User: The target is a 2'-5' RNA ligase family protein from Bacteroidota, and the binder is a nanobody, with each chain numbered sequentially.
Target sequence: MNDAPLILTLMLDDASQQYFNQLRTAHFPPERNYLDAHLTLFHNLPAHEAQIVKDIEFAAINQTTMQLQIKAVKSIGSGVAFDIECMQLKQLHNYLQQLWQPWLIPQDKQKLWPHITIQNKVTHDAAMLLKAQLENDFESFEATGTGLALFEYRGGPWEFVREFKFGT
Starting binder sequence: QVQLQESGGGLVQAGGSLRLSCAGSGRSLSTFTMAWFRQAPGKEREFVSSITSINNITVYRDSVKGRFTIARDNAANAVYLQMNSLKPEDTAVYYCAAQRNGSPEFYWGQGTQVTVSS

Backbone model:
Amino acid sequence: MNDAPLILTLMLDDASQQYFNQLRTAHFPPERNYLDAHLTLFHNLPAHEAQIVKDIEFAAINQTTMQLQIKAVKSIGSGVAFDIECMQLKQLHNYLQQLWQPWLIPQDKQKLWPHITIQNKVTHDAAMLLKAQLENDFESFEATGTGLALFEYRGGPWEFVREFKFGT
Amino acid sequence: QVQLQESGGGLVQAGGSLRLSCAGSGRSLSTFTMAWFRQAPGKEREFVSSITSINNITVYRDSVKGRFTIARDNAANAVYLQMNSLKPEDTAVYYCAAQRNGSPEFYWGQGTQVTVSS
């Protein structure tokens, strides 16, 4: 549909993206796994507002790459996600959130909890087991945020639209 | 296609010990991550312990760490849970579960009752 809502995510460095993708492939139910691992900033942006794309372009060109702290493993009830800490990302999200207030759905007006889901749509028992396994030898590590990516929501799968790399 | 049968449950005094066994049939347990879960009356089922298929890495819920030991015996096609220093809060039905690599789904046993009296 030409009116499909837009989704905005943070792009990761290639090595980190591969790491999270491997975990998602291993632990997300394969018949429900339409997507690579991702960090969502906005879930439902209006498709026909040209100002949205302009604001993303401006924000990206004026943002340097970000260091993300992969801080912990968390349950999301029916799955598992990595908890992410990054002040620059929260500041960027808040900036865009203020610009887009009239267009945001309630979900996108909340304070950002940066996270990368590697498992969802499983039983609570499976999520508890995976969380316990990952926590057993977990050490915090870093990833790099390299840009923003825009997708169309297609009822399950996302269609890539455009990437916006951060400045150097 | 794997079938699991727990045994070894029963009534025991606080501070006592029990050893639960989980016998597998239909397929070798050697290729599964094996786990113990438990469910007390009126509570949700909770993770107790697991042991991986390849490296035998063991994991325990915090409240049982140091008291419970999971072990795999591939020759007997079985997994065990040694439960020491039992407490009334350990009272539950204990379930053995097998998880195949690449799948979040479990094959479940029928459960065995453990009752710890004070």
The structures and the outcomes alike are computed, and no experiment has yet checked any of them. My supervisor wants this checked: is the Asn101Leu + Ser103Ala mutant, with both substitutions in the binder's CDR3 loop, a better binder than the starting design?

Advisor: No, it is predicted to be a poorer binder, so the starting design remains the best design so far. Asn101Leu swaps a polar amide for a greasy side chain, and Ser103Ala removes a hydroxyl. The model finds no dependable placement on the target for either version, so there are no contacts to explain the drop, and the two substitutions cannot be judged separately.

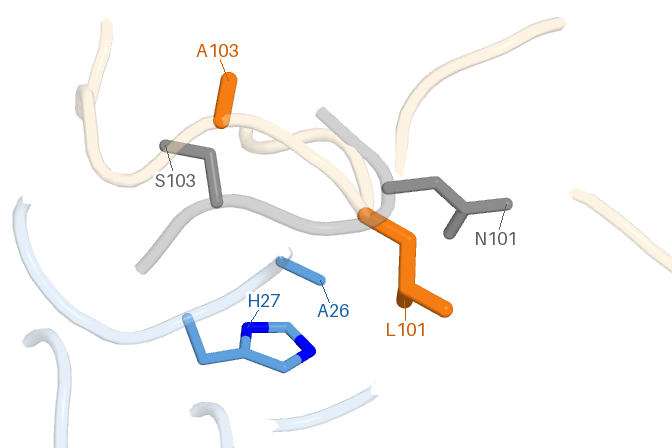
Asn101Leu + Ser103Ala in close-up, with the old side chains gray, the new ones orange, and target residues Ala26 and His27 blue. These views use one predicted model apiece and draw its polar contacts as dashes; only those that persist from model to model count as bonds in the text.

User: How would Asn101Leu + Pro104Ala, again both in CDR3 and again made on the starting design, change the binder's engagement with the target?

Advisor: It is predicted to weaken engagement, and the starting design stays in front. Pro104Ala replaces a rigid ring with a small methyl group, which generally gives a loop more freedom. Whether that freedom matters here is unclear: neither the old nor the new complex has a placement firm enough to read contacts from. Asn101Leu is present in both mutants so far, but always with a partner, so it cannot be blamed alone.

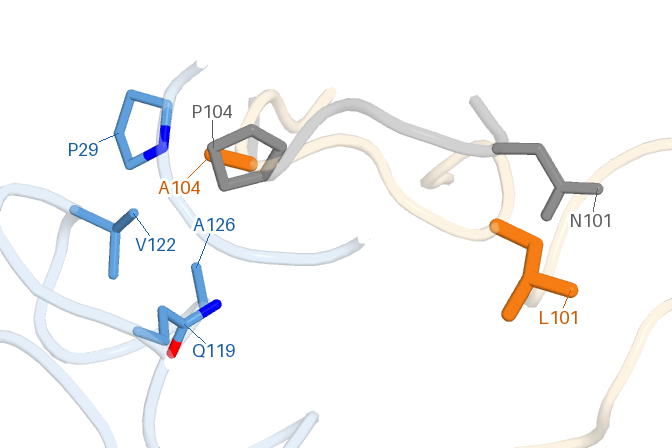
Asn101Leu + Pro104Ala in close-up, with target residues Pro29, Gln119, Val122 and Ala126.

User: Is the Thr52Arg + Pro104Ala mutant worse at binding than the best design so far, which is still the starting one? Thr52 is in CDR2 and Pro104 in CDR3.

Advisor: Yes, worse, according to the prediction, and the starting design is kept. Thr52Arg exchanges a short, neutral side chain for a long, positively charged one, while Pro104Ala is the same loop change as before. Once more the model cannot settle where the binder sits, so the contacts offer no reason for the result.

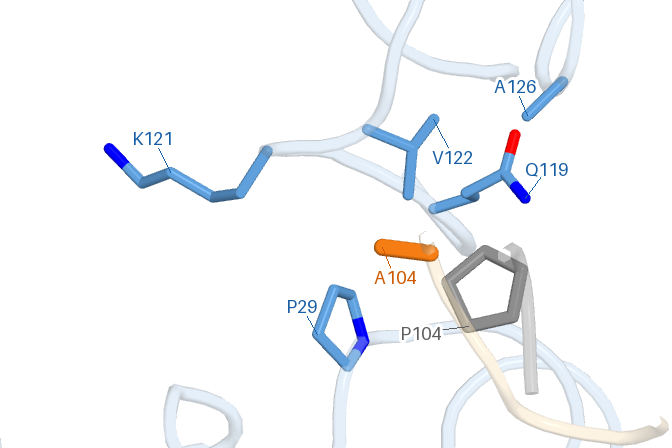
Pro104Ala, from the Thr52Arg + Pro104Ala mutant, in close-up with target residues Pro29, Gln119, Lys121, Val122 and Ala126.

User: What happens to affinity for the target when Gln99Glu + Pro104Ala is introduced into the starting design? Both positions are in CDR3.

Advisor: Predicted affinity rises, and by a large margin, so this mutant becomes the best design so far. The model now gives the binder a well-defined place on the target. Glu99 lies against the target's Leu129, and Ala104 has a slight contact with the target's Pro30. A negative charge beside a leucine is not an obvious match, so these contacts do not fully explain the gain. Pro104Ala was also present in two poorer mutants, but with different partners; nothing here shows how much either substitution contributes.

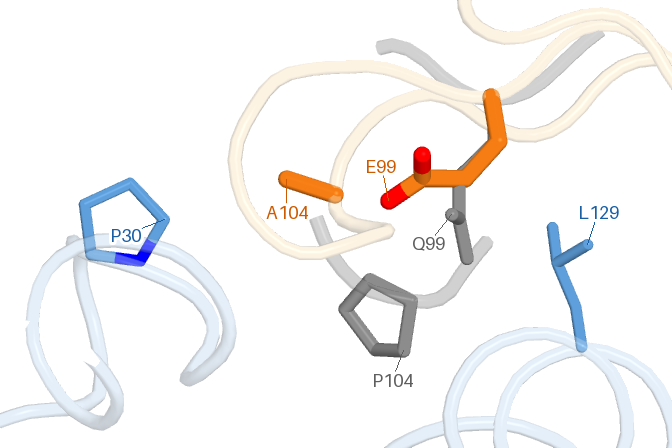
Gln99Glu + Pro104Ala in close-up, with target residues Pro30 and Leu129.

User: Can you tell me whether Gly102Lys + Ala104Tyr, made on that new best design, improves or worsens binding to the target? These are CDR3 positions too.

Advisor: It worsens binding, and the predicted loss is large, so the Gln99Glu + Pro104Ala design is kept. In that design Gly102 lightly touches the target's Ala26, His27, Phe28, Pro29 and Val122, and Ala104 touches Pro30. With lysine and tyrosine in their place, the model no longer finds a reliable placement. A likely reason is size: two bulky side chains replace two very small residues close to the target. The pair does not show which one does more harm.

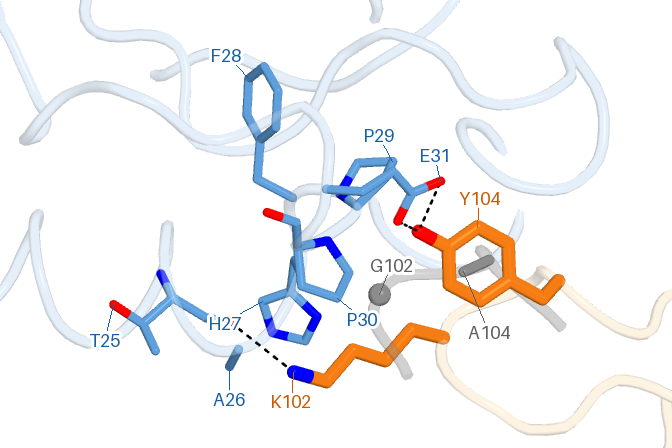
Gly102Lys + Ala104Tyr in close-up, with target residues Thr25, Ala26, His27, Phe28, Pro29, Pro30 and Glu31.

User: What is the expected affinity change for the Ser103Ala mutant, a single CDR3 substitution on the best design so far?

Advisor: An increase, plain rather than dramatic, and Ser103Ala is carried forward. Residue 103 rests against the target's Val122 both before and after the change. The binder's Ala35, in CDR1, also gains a contact with the target's Leu129. Losing a hydroxyl probably suits a nonpolar neighbor such as valine. Since this substitution was made alone, the predicted gain belongs to it, at least in this background; its earlier appearance in a poorer mutant came with Asn101Leu and without Gln99Glu or Pro104Ala.

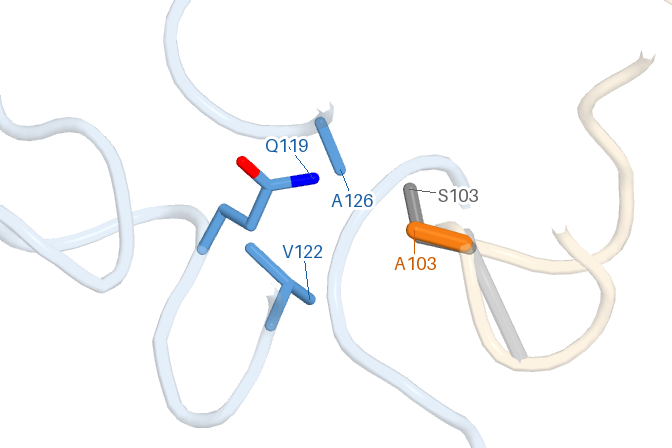
Ser103Ala in close-up, with target residues Gln119, Val122 and Ala126.

User: Back to my supervisor's question, now for Thr52Arg + Asn101Leu, one substitution in CDR2 and one in CDR3: is it a better binder than the best design so far?

Advisor: No, it is predicted to be a much poorer binder, and the design with Ser103Ala stays the best. There, Thr52 has only a light contact with the target's Gln133, whereas Asn101 sits firmly against Pro30. The mutant has no trustworthy placement, so neither contact can be shown to survive. Leucine cannot offer the polar amide that asparagine has, which may matter at position 101, but this pair does not separate that effect from the arginine's.

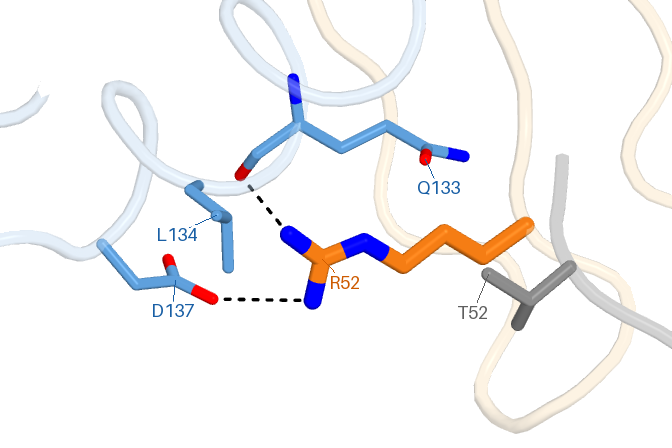
Thr52Arg, from the Thr52Arg + Asn101Leu mutant, in close-up with target residues Gln133, Leu134 and Asp137.

User: How would Thr52Arg + Asn55Asp, both in CDR2, change the best design's engagement with the target?

Advisor: It is predicted to leave engagement about the same, so the substitutions are not carried forward. Arg52 makes a fuller contact with the target's Gln133 than Thr52 did, plausibly because its side chain is longer. Residue 55 has no lasting contact with the target as either asparagine or aspartate. The extra contact at 52 brings no overall predicted benefit. Arginine is at least tolerated in this combination, which shifts suspicion for the previous loss toward Asn101Leu without proving it.

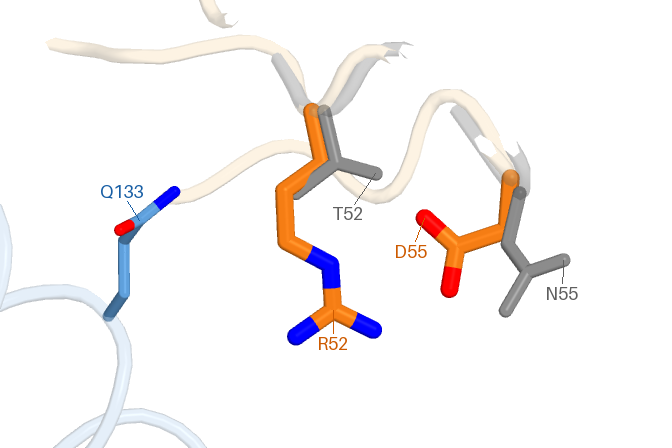
Thr52Arg + Asn55Asp in close-up, with target residue Gln133.

User: Is the Val59Leu + Asn101Leu mutant worse at binding than the best design so far? Val59 is at the end of CDR2, and Asn101 is in CDR3.

Advisor: Yes, much worse by prediction, and the best design is unchanged. Val59 lies against the target's Ala132, Gln133 and Asn136, while Asn101 lies against Pro30, so both substitutions fall on established contacts. The model cannot place the mutant reliably. Leucine is as nonpolar as valine but larger, so a tight fit at 59 could be part of the problem; the change at 101 could equally be responsible.

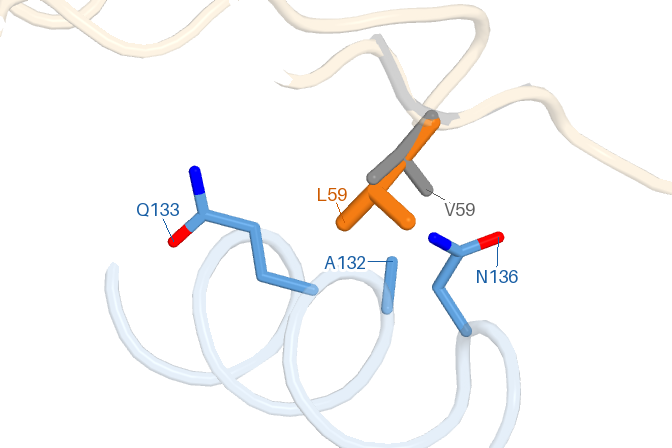
Val59Leu, from the Val59Leu + Asn101Leu mutant, in close-up with target residues Ala132, Gln133 and Asn136.

User: What happens to affinity for the target when Thr58Gln + Gly102Arg is introduced into the best design so far, with one change in CDR2 and the other in CDR3?

Advisor: Predicted affinity falls sharply, and the mutant is set aside. This case is instructive because the new side chain does find partners. Arg102 hydrogen-bonds through its side chain to the backbone of the target's Thr25 and lies against Ala26, His27, Phe28 and Pro30. Yet Ala35 loses its contact with Leu129, and Asn101 loses Pro30. Gln58 keeps only the slight touch on Asn136 that Thr58 had. The large arginine probably gains its contacts at the expense of its neighbors', though the double mutant leaves some doubt.

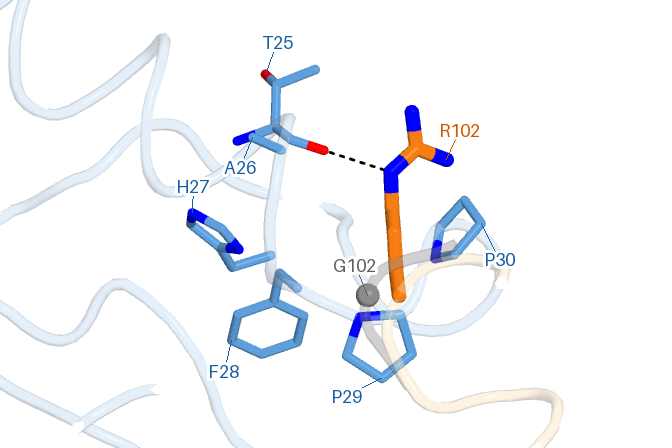
Gly102Arg, from the Thr58Gln + Gly102Arg mutant, in close-up with target residues Thr25, Ala26, His27, Phe28, Pro29 and Pro30.

User: Can you tell me whether Ile57Leu + Ala103Arg, in CDR2 and CDR3 respectively, improves or worsens binding relative to the best design so far?

Advisor: It worsens binding, with a large predicted loss, so the best design stands. Ile57 only grazes the target's Asn136, and leucine is a close relative of isoleucine. Ala103, by contrast, rests against Val122, where a long, charged arginine looks like a poor match for a nonpolar neighbor. That makes Ala103Arg the likelier culprit, but only as an inference: the mutant has no dependable placement, and the two changes were not tested apart.

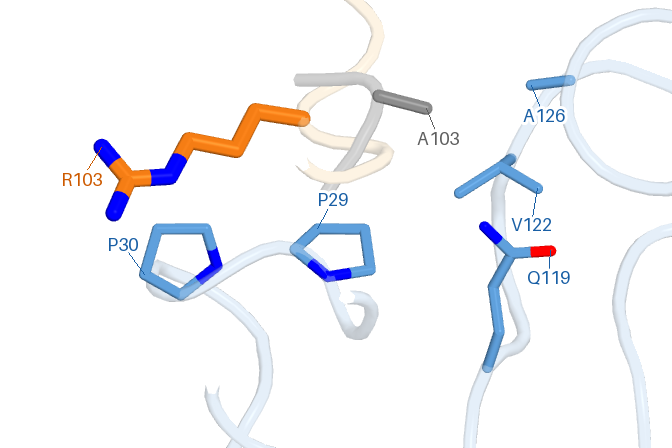
Ala103Arg, from the Ile57Leu + Ala103Arg mutant, in close-up with target residues Pro29, Pro30, Gln119, Val122 and Ala126.

User: What is the expected affinity change for the Thr52Asp + Val59Ala mutant, with both substitutions in CDR2 of the best design so far?

Advisor: A large decrease, so neither substitution is kept. Thr52 lightly touches the target's Gln133, and Val59 makes the more substantial contact, with Ala132, Gln133 and Asn136. No reliable placement remains for the mutant. Alanine has less nonpolar surface than valine, which may leave that contact too thin. Aspartate also brings a negative charge to position 52, and its share of the loss is unknown.

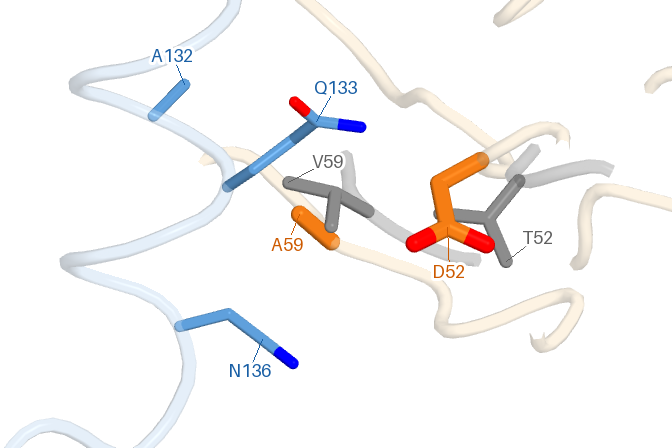
Thr52Asp + Val59Ala in close-up, with target residues Ala132, Gln133 and Asn136.

User: For my supervisor again: is the Asn101Asp + Ala103Lys version, with both changes in CDR3, a better binder than the best design so far?

Advisor: No, it is predicted to be a far poorer binder, and the best design stays as it was. Asp101 no longer holds the target's Pro30, and Lys103 no longer holds Val122. Some contacts appear elsewhere: the binder's Ala104 reaches Val122, and its Phe106 reaches Leu129. Meanwhile Ala35 loses Leu129. Both substitutions introduce charge where the binder had neutral residues facing nonpolar ones, a plausible reason for the loss, though their separate effects are unknown.

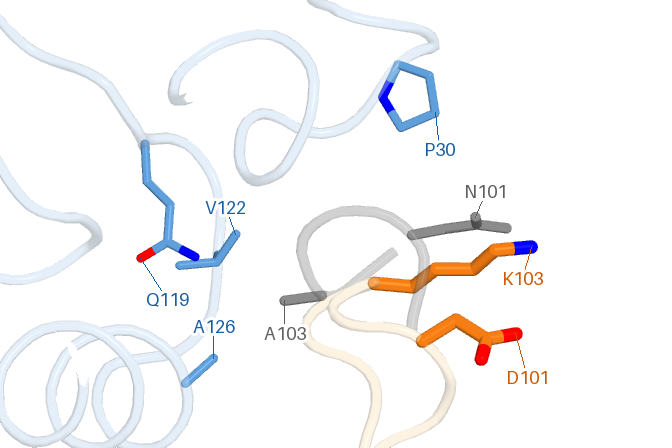
Asn101Asp + Ala103Lys in close-up, with target residues Pro30, Gln119, Val122 and Ala126.

User: How would Ser50Ile + Val59Phe, both in CDR2, change the best design's engagement with the target?

Advisor: It is predicted to weaken engagement greatly, so the best design is retained. Ser50 has light contacts with the target's Leu129 and Gln133, and Val59 has its firmer ones with Ala132, Gln133 and Asn136. Both replacements are nonpolar but considerably larger, and the model loses its reliable placement. Crowding is a reasonable inference, with no way to tell which position suffers more.

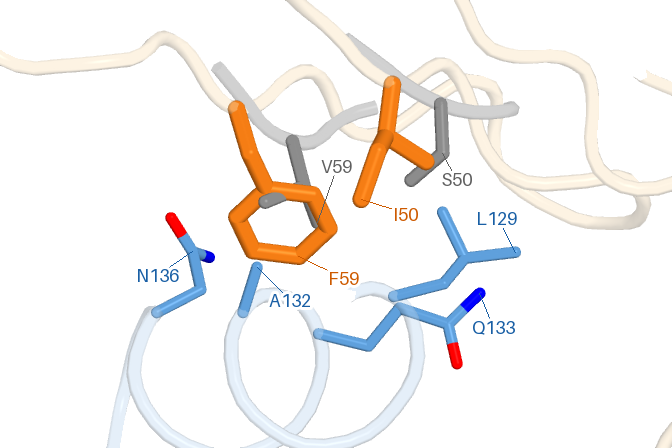
Ser50Ile + Val59Phe in close-up, with target residues Leu129, Ala132, Gln133 and Asn136.

User: Is the Gly102Thr mutant, a single CDR3 substitution, worse at binding than the best design so far?

Advisor: Yes, far worse by prediction, and the substitution is rejected. Gly102 lightly touches the target's Ala26, His27, Phe28, Pro29, Gln119 and Val122, so it sits close to many residues at once. Threonine is not large, yet the model no longer finds a dependable placement. Because nothing else changed, the predicted loss can be assigned to this position. The likely reason is that there is little room for any side chain here.

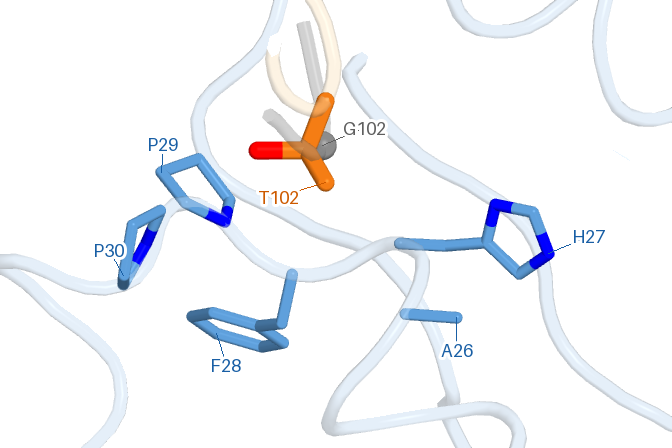
Gly102Thr in close-up, with target residues Ala26, His27, Phe28, Pro29 and Pro30.

User: Which design is best overall, and what does this target want from a binder?

Advisor: The best is the starting nanobody with Gln99Glu + Ser103Ala + Pro104Ala, predicted to bind far better than the start.
Best design sequence: QVQLQESGGGLVQAGGSLRLSCAGSGRSLSTFTMAWFRQAPGKEREFVSSITSINNITVYRDSVKGRFTIARDNAANAVYLQMNSLKPEDTAVYYCAAERNGAAEFYWGQGTQVTVSS

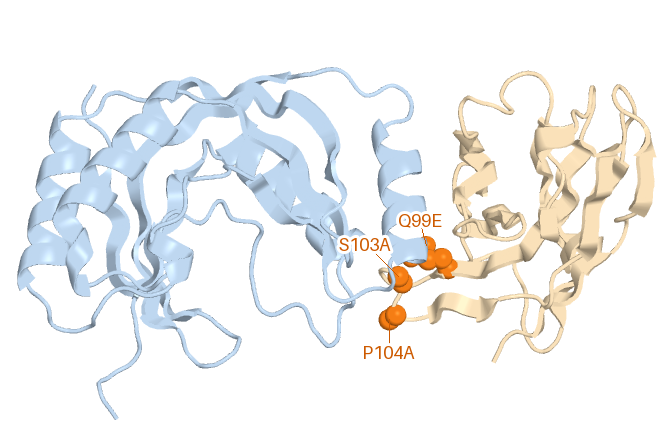
The whole complex of the best design, with the target pale blue, the binder pale orange, and the side chains that differ from the start shown as orange spheres.

The predictions favor a binder that fits closely over the target's helical residues Asp125, Ala126, Leu129, Ala132 and Gln133 and the neighboring loops around Pro30 and Val122. In CDR3, position 102 should stay glycine: threonine alone is predicted to be very damaging, and the mutants with lysine or arginine there also fare far worse. Position 103 wants a small, nonpolar side chain against Val122. Alanine beats serine in the direct comparison, and both mutants with a positive charge there do badly.

Asn101 is best left alone, since every mutant with leucine or aspartate there loses, though always alongside another change. Glu99 and Ala104 are worth keeping as a pair, because their separate contributions are unknown. In CDR2, Val59 appears to suit its spot against Ala132, Gln133 and Asn136; the mutants with smaller alanine or larger leucine or phenylalanine all do far worse, again with partners. Position 52 is more forgiving of arginine, but the added contact with Gln133 earns no predicted gain.

The rest of the modelled interface was not varied, so its importance is inferred from contacts alone. Arg45 forms a salt bridge with the target's Asp125, where opposite charges suit each other, and Phe37 and Trp108 lie against the same residue. Thr33, Ala35 and Phe47 cover Leu129, with Phe47 also reaching Ala132, while Phe106 meets Ala126. The predictions favor preserving these residues and avoiding bulk or charge in the tight CDR3 stretch, even when a new side chain seems to find contacts of its own.